# Substitutions in a nanobody against a DUF2795 protein

The target, a DUF2795 domain-containing protein from Intrasporangiaceae: MTDEEVRRMTMVHPAPGTTGDRADGSLAADLADLRLVLADQSFPARQDDLIAACLGRGTPSRLCCRLAKLSREAVYDDLGQVLADVEAAALATG

The starting nanobody: EVQLVESGGGLVQPGGSLRLSCAASDYTVSIYLRGWYRQAPGKGREFVAAILWDGSTYYADSVKGRFTISRDNSKNTVYLQMNSLRAEDTAVYYCAADLPRDLDKRYWGQGTQVTVSS

Co-folded model of the target and the binder:
Amino acid sequence: MTDEEVRRMTMVHPAPGTTGDRADGSLAADLADLRLVLADQSFPARQDDLIAACLGRGTPSRLCCRLAKLSREAVYDDLGQVLADVEAAALATG
Amino acid sequence: EVQLVESGGGLVQPGGSLRLSCAASDYTVSIYLRGWYRQAPGKGREFVAAILWDGSTYYADSVKGRFTISRDNSKNTVYLQMNSLRAEDTAVYYCAADLPRDLDKRYWGQGTQVTVSS
């Protein structure tokens, strides 16, 4: 990932940290970022394949954290299923 | 702010093993992510393995079953055990860390050379 891409992602992403803001604002931004990062991902894919793909693209740990909450045994047929489960996991915890 | 120091690289024959270490100096808080990346001549930097704060581990497909990442929190050190080494594993291996205070920033070590050659 280039310096400009890192800076652009940093400027778009809200600061990590507060419980009240995570569920609404940062979730929507994180889902949008995950859609971009995983756009070329082959399916079916396991949870650990998705995290490895994000790490391979130099993606911030904040996005990896979202995927890390999914079951390690989960297998997804498409990106829409992944994003739905990320959203469900985030809303259930907070 | 955090400095990462890799060690354990070297020359090894195909089928051999090496263990890389990465110590974090001056670190007083938990690390969110520790990982290894590598860069072969003429190629971009490639993800190898990572261990997250909760102990979960992740690997690139090219190294699954051959490499194992682990950590020793008492020494603030992460390890990469590399078995069944192949010529295509030849690269400079870089340690990476993401800190909890800024999950959008990744810190890098200076790299350690691994050469797999007959």
């Amino acid at each position: 990932m280039t310096d400009e891409e890192v800076r652009r992602m940093t400027m778009v992403h809200p600061a990590p940290g507060t419980t009240g803001d995570r569920a609404d604002g940062s979730l929507a931004a994180d889902l949008a970022d995950l859609r971009l990062v995983l756009a070329d991902q082959s399916f079916p894919a396991r949870q650990d394949d998705l995290i490895a793909a994000c790490l391979g693209r130099g993606t911030p740990s904040r996005l990896c954290c979202r995927l890390a909450k999914l079951s390690r045994e989960a297998v997804y047929d498409d990106l829409g299923q992944v994003l739905a489960d990320v959203e469900a996991a985030a809303l259930a915890t907070g | 702010e955090v400095q990462l120091v890799e060690s354990g690289g070297g020359l090894v024959q195909p089928g051999g093993s090496l263990r890389l270490s990465c110590a974090a100096s001056d670190y007083t808080v938990s690390i969110y992510l520790r990982g290894w990346y590598r860069q072969a001549p003429g190629k971009g930097r490639e993800f190898v393995a990572a261990i997250l704060w909760d102990g979960s581990t992740y690997y690139a497909d090219s190294v699954k079953g051959r490499f194992t990442i682990s950590r020793d929190n008492s020494k603030n050190t992460v390890y990469l055990q590399m078995n069944s080494l192949r010529a295509e594993d030849t690269a400079v291996y870089y340690c990476a860390a993401d800190l909890p205070r800024d999950l959008d920033k990744r810190y890098w070590g200076q790299g350690t050379q691994v050469t797999v050659s007959s």

The site spans helix and loop residues from target Gln47 to Arg72. Nanobody Tyr37, Phe47 and Tyr58 cover the helix carrying target Ile51 and Leu55, while Tyr32 and CDR3 gather around target Ser61 and Arg62. Numbering is sequential along each chain, and residues belong to the nanobody unless marked as the target's.

Every structure and outcome here is computed, with nothing measured in an experiment. Each variant is compared with its parent, the best design so far, and its substitutions carry forward only if it improves on that parent.

Variant 1. What does Thr57Ser+Leu103Lys do? Prediction: it is deleterious. In the parent, Thr57 has no stable contact, while Leu103 lies against target Ser61 and Arg62 and shares a backbone hydrogen bond with that serine. The variant cannot be placed reliably, so the cause is unclear.

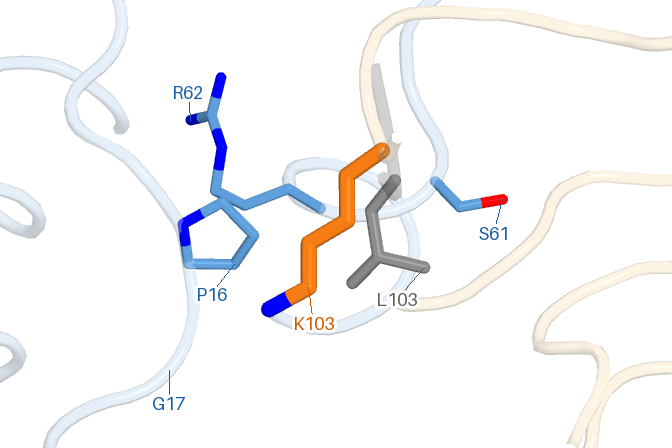
Leu103Lys on the parent's pose, old side chain gray and new orange, with target residues including Ser61 and Arg62 in blue. Here and below, any dashes link polar atoms that lie close in one sampled model; a bond that most other predictions lack is treated as absent in the text.

Variant 2. How does Leu52Lys+Thr57Gly+Tyr58Ser+Arg106Thr fare? Prediction: it strongly destabilizes the complex, and no dependable pose emerges. The parent's Tyr58 rests on target Asp48 and Ile51 and hydrogen-bonds to target Arg72, while Arg106 bonds to the backbone of target Thr59. Shorter side chains may fail to reach these partners.

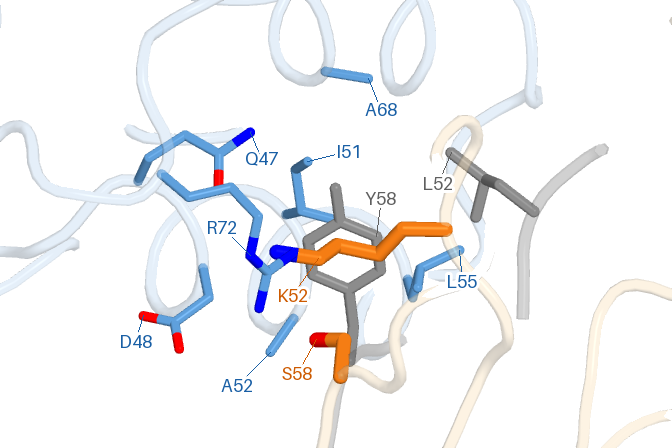
Tyr58Ser and Leu52Lys on the parent's pose, with target Asp48, Ile51, Ala68 and Arg72.

Variant 3. What about Ser30Asp+Thr57Ser? Prediction: it is neutral. The pose shifts, but neither position holds a lasting contact before or after, which may explain the indifference.

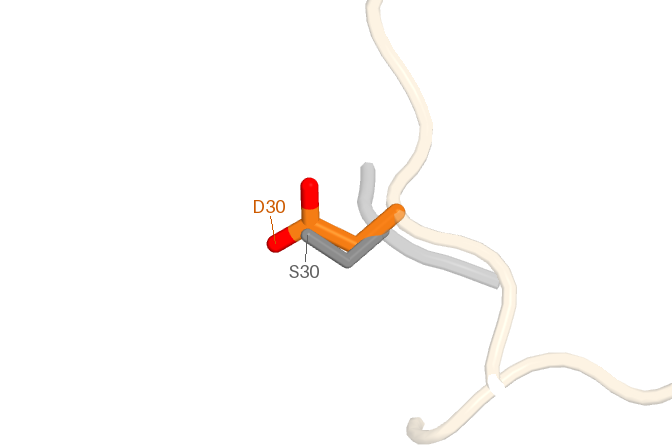
Ser30Asp, with no target residue close enough to draw.

Variant 4. What follows from Thr57Arg+Asp104Gly? Prediction: the modelled interaction is about unchanged. Arg57 finds no steady partner, and Gly104 gives up a salt bridge to target Arg62. In the shifted pose, Tyr58 loses its bond to target Arg72. New contacts may compensate: Tyr32 bonds to the backbone of target Cys65, Tyr37 meets target Gly58, and Ala50 meets target Leu55.

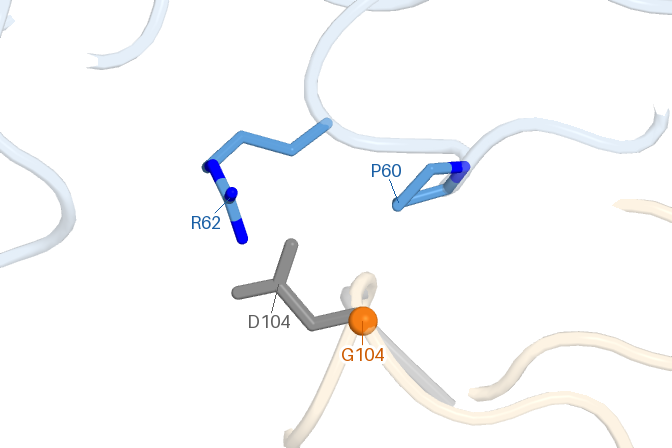
Asp104Gly with target Pro60 and Arg62, the parent overlaid on the new pose.

Variant 5. What does Leu33Ala do alone? Prediction: the modelled interaction gets weaker. Leu33 only grazes target Leu55 and Ser61, yet the alanine variant has no reliable pose. Leucine's bulk may support the surrounding binding surface.

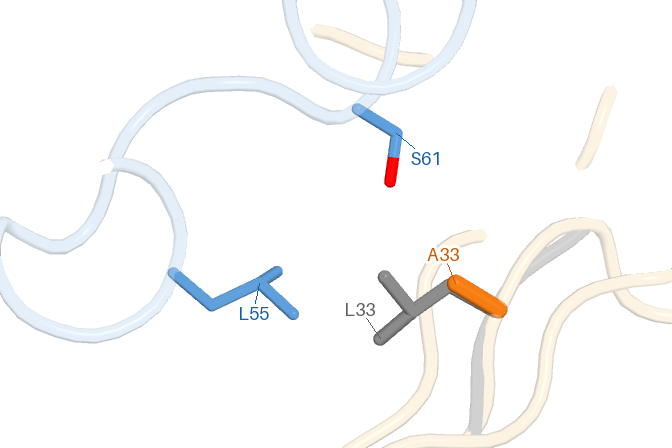
Leu33Ala on the parent's pose, with target Leu55 and Ser61.

Variant 6. How about Arg34Met+Thr57Ser? Prediction: it is beneficial, and this variant becomes the parent. The pose shifts, and the backbone of Ser57 gains a hydrogen bond to target Arg72. Position 34 has no steady contact as either residue. Since Thr57Ser brings no gain in variants 1 and 3, Arg34Met may contribute indirectly, but it is not tested alone.

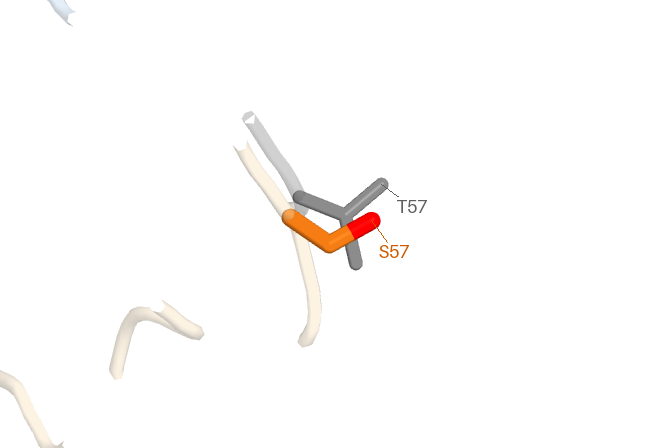
Thr57Ser, with no target residue within drawing range.

Variant 7. What is the effect of Pro100Ser? Prediction: it stabilizes the complex and is carried forward. Neither residue engages the target steadily. As the pose adjusts, Tyr58 gains packing against target Leu55 and Lys64 loses a salt bridge to target Asp49. Removing proline's backbone constraint may let CDR3 settle more comfortably.

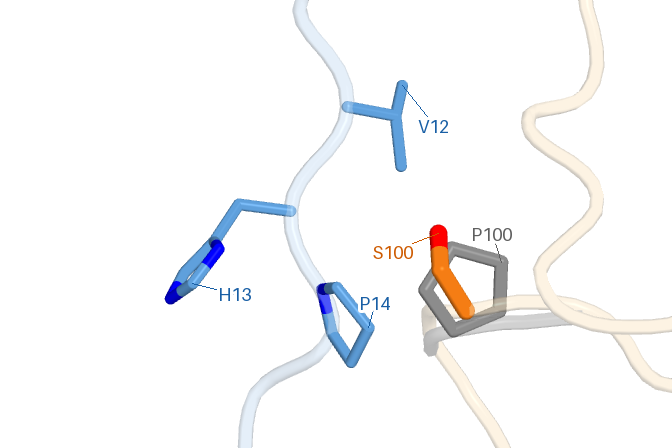
Pro100Ser with target Val12, His13 and Pro14, the parent overlaid on the new pose.

Variant 8. Where does Ser30Asp+Trp53Asp+Arg101Ser+Leu103Lys lead? Prediction: the modelled interaction gets much stronger, and all four enter the parent. Positions 30, 53 and 101 remain without stable contacts. Like leucine, Lys103 makes backbone bonds with target Ser61 and Arg62 and lies against both and target Cys65. The pose shifts, Asp104 gains packing against target Arg62, and Tyr58 leaves target Leu55. These modest changes do not explain so large a gain.

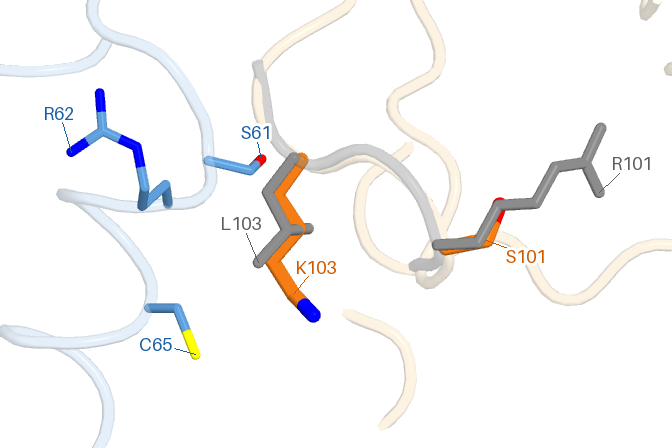
Leu103Lys and Arg101Ser with target Ser61, Arg62 and Cys65, the parent overlaid on the new pose.

Variant 9. What happens with Tyr32Lys+Ser56Thr+Ser57Gly+Tyr58His? Prediction: it is strongly deleterious. His58 hydrogen-bonds to target Asp48 instead of target Arg72, which Thr56 now leans against. Positions 32 and 103 lose packing against target Ser61, and Lys103 loses its backbone bond with target Arg62. The new contacts apparently cannot offset the looser hold there.

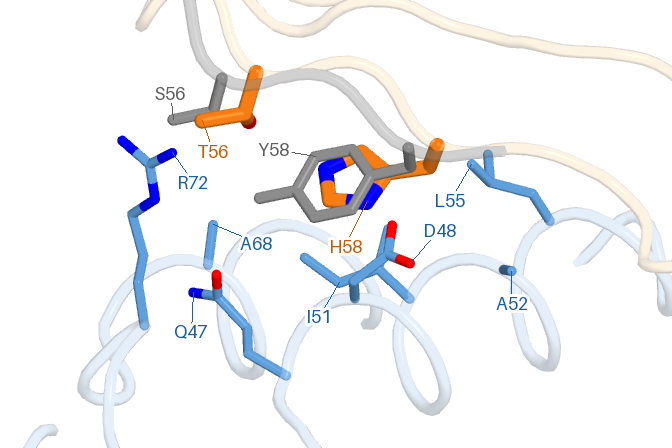
Tyr58His and Ser56Thr with target Asp48, Ile51 and Arg72.

Variant 10. What does Asp98Glu do? Prediction: it greatly destabilizes the complex. Glutamate keeps the charge and the hydrogen bonds to target Ser61 but no longer packs against it. Target Arg62 also loses its backbone bond with Lys103 and its packing with Asp104. One extra methylene seems enough to disturb the fit of CDR3.

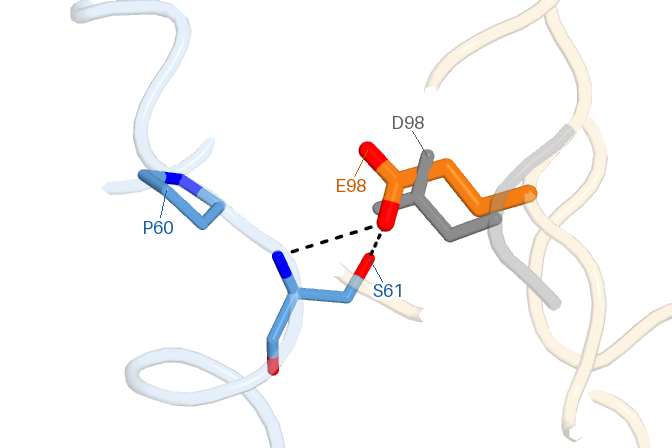
Asp98Glu with target Pro60 and Ser61.

Variant 11. How does Tyr32Ile+Asp104His compare? Prediction: the modelled interaction gets much weaker. Ile32 keeps contact with target Ser61 but loses target Cys65. His104 trades the salt bridge with target Arg62 for a hydrogen bond to target Asp24, and Lys103 loses its backbone bonds. Either substitution could be unseating CDR3.

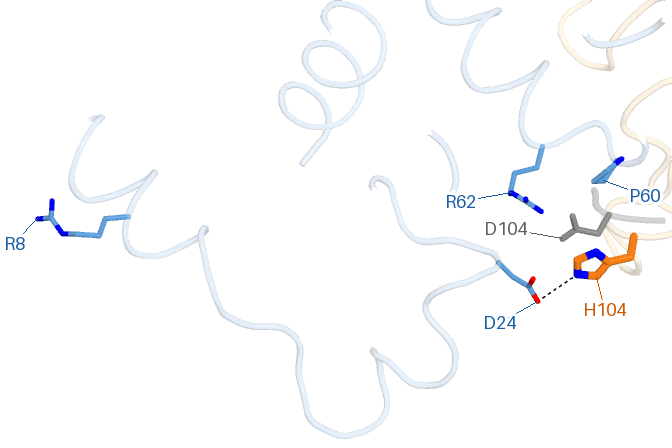
Asp104His with target Asp24, Pro60 and Arg62.

Variant 12. What comes of Asp30Ser+Asp53Trp+Lys103Leu+Asp104Tyr? Prediction: it is deleterious. Positions 30 and 53 stay unengaged, and Leu103 keeps lysine's contacts. Tyr104 replaces the salt bridge to target Arg62 with a hydrogen bond, and Phe47 loses target Ala52, although other contacts form. The cost could lie in the lost charge pair or in undoing much of variant 8.

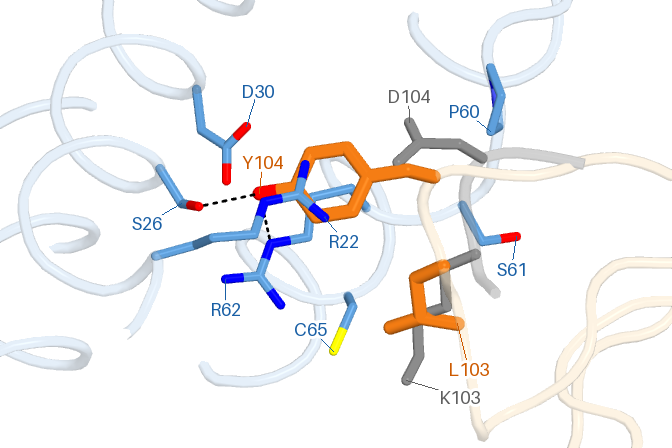
Lys103Leu and Asp104Tyr with target Ser61, Arg62 and Cys65.

Variant 13. And Ser56Asn+Tyr58Leu+Asp104Gln+Arg106Ser? Prediction: the complex is strongly destabilized, with no trustworthy pose. Leucine lacks tyrosine's hydroxyl for bonding to target Arg72, glutamine has no charge to pair with target Arg62, and serine may not reach target Thr59. Any of these could contribute.

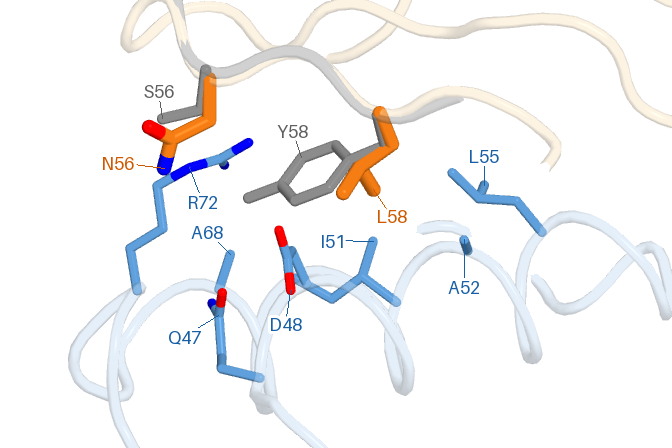
Tyr58Leu and Ser56Asn on the parent's pose, with target Asp48, Ile51 and Arg72.

Variant 14. What does Leu33Ser+Leu52His bring? Prediction: it is highly deleterious. The pose shifts, and light contacts vanish between position 33 and target Leu55 and between position 52 and target Ala68. Such small losses hardly explain the result, so, as in variant 5, hydrophobic bulk may matter for the nanobody's own shape.

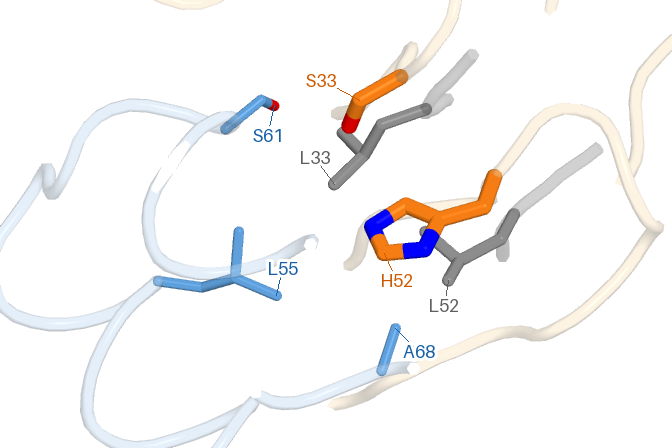
Leu33Ser and Leu52His with target Leu55, Ser61 and Ala68.

Variant 15. How does Tyr32Arg+Ser56Thr+Tyr58Leu+Asp104Glu fare? Prediction: the modelled interaction weakens sharply, and the pose is uncertain. The aromatic rings that cover target Cys65 and Ile51 in the parent are gone, and the acid facing target Arg62 is longer. Poorer shape matching is plausible, but no single cause is isolated.

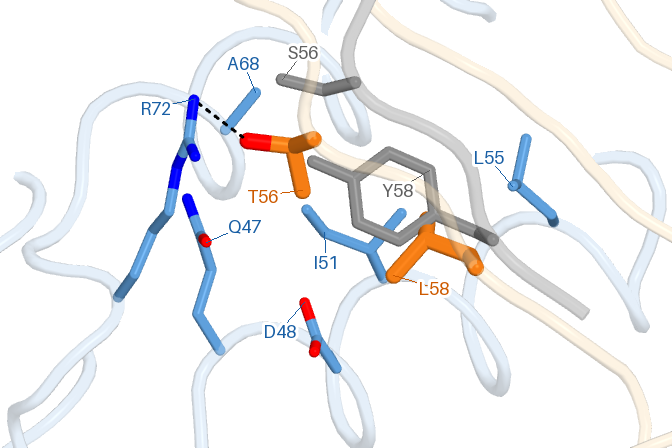
Tyr58Leu and Ser56Thr with target Asp48, Ile51 and Arg72.

Variant 16. What about Leu33Ile+Leu52Ile+Ser57Tyr+Asp98Arg? Prediction: it severely destabilizes the complex, leaving no reliable pose. Of the replaced residues, only Asp98 is closely engaged, at target Ser61. Given variant 10, a long, positive arginine probably fits poorly there, though the other substitutions may add to the loss.

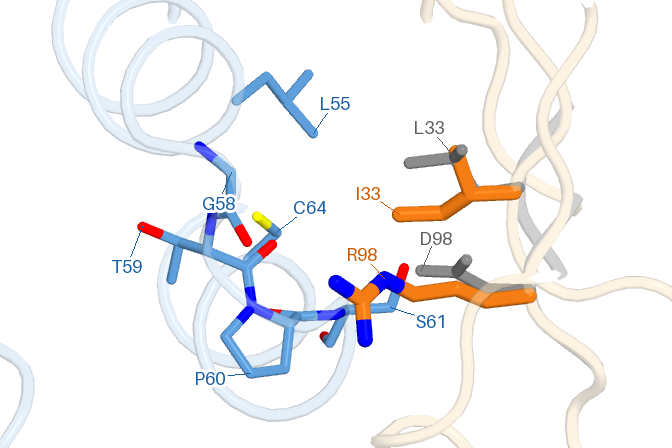
Asp98Arg and Leu33Ile on the parent's pose, with target Leu55, Pro60 and Ser61.

Variant 17. What follows from Tyr58Thr+Asp102Tyr? Prediction: it is strongly deleterious. Thr58 still packs against target Asp48 and Ile51, but bonds to the backbone of that aspartate instead of target Arg72. Position 102 has no steady contact either way, while Asp104 loses packing against target Arg62. Threonine's shorter reach or an altered CDR3 could be responsible.

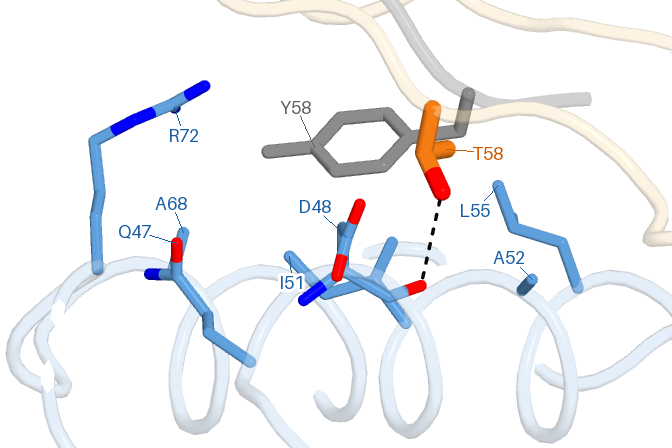
Tyr58Thr with target Asp48, Ile51 and Arg72.

Variant 18. What is the effect of Lys103Leu+Lys105Ile? Prediction: the modelled interaction gets weaker. Leu103 preserves the contacts with target Ser61, Arg62 and Cys65, and position 105 stays unengaged. Two positive side chains become hydrophobic, but the contacts do not account for the decline.

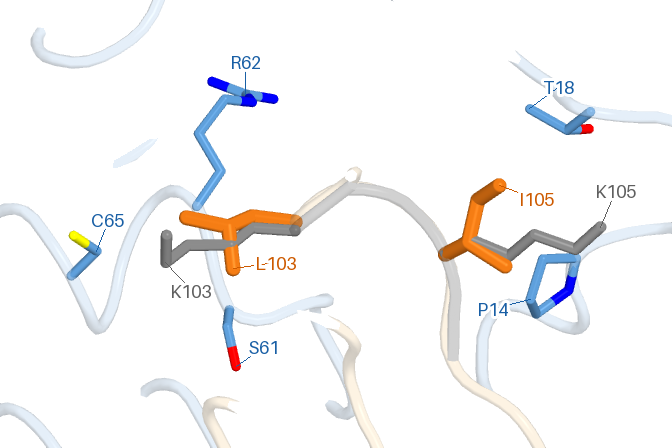
Lys103Leu and Lys105Ile with target Ser61, Arg62 and Cys65, the parent overlaid on the new pose.

The best design is variant 8, predicted to interact far more strongly than the start. It carries Ser30Asp+Arg34Met+Trp53Asp+Thr57Ser+Pro100Ser+Arg101Ser+Leu103Lys.

Its sequence: EVQLVESGGGLVQPGGSLRLSCAASDYTVDIYLMGWYRQAPGKGREFVAAILDDGSSYYADSVKGRFTISRDNSKNTVYLQMNSLRAEDTAVYYCAADLSSDKDKRYWGQGTQVTVSS

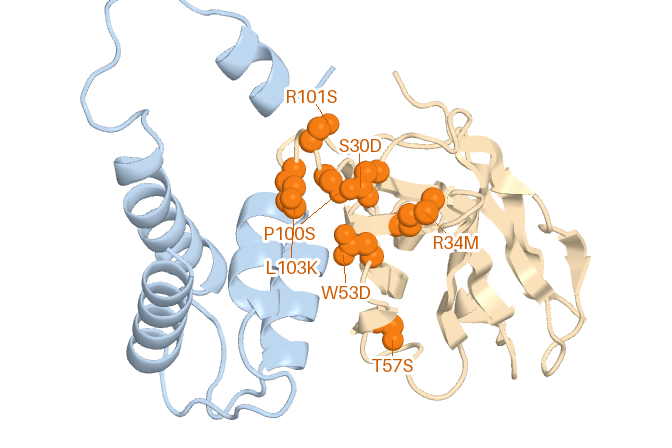
The final complex, target pale blue and nanobody pale orange, with side chains that differ from the start as orange spheres.

What does this target want from a binder? The predictions favor a close CDR3 fit, with a short aspartate at 98 for target Ser61 and backbone pairing from position 103. Arg106 bonds to target Thr59, and an acidic Asp104 suits target Arg62, although variant 4 does without that salt bridge. Aromatic side chains carry much of the rest: Tyr32 at target Ser61 and Cys65, Tyr58 between target Ile51 and Arg72, and the unvaried framework residues Tyr37 and Phe47 at target Leu55. Lys64 pairs with target Asp49 in the final model.

The predicted gains come mostly from substitutions outside these contacts, including serine at 100 and, as a group, polar residues at 30, 53, 101 and 103. The predictions disfavor lengthening Asp98 or shrinking Leu33. Replacing Tyr32 or Tyr58 also looks costly, though that evidence comes only from combined substitutions.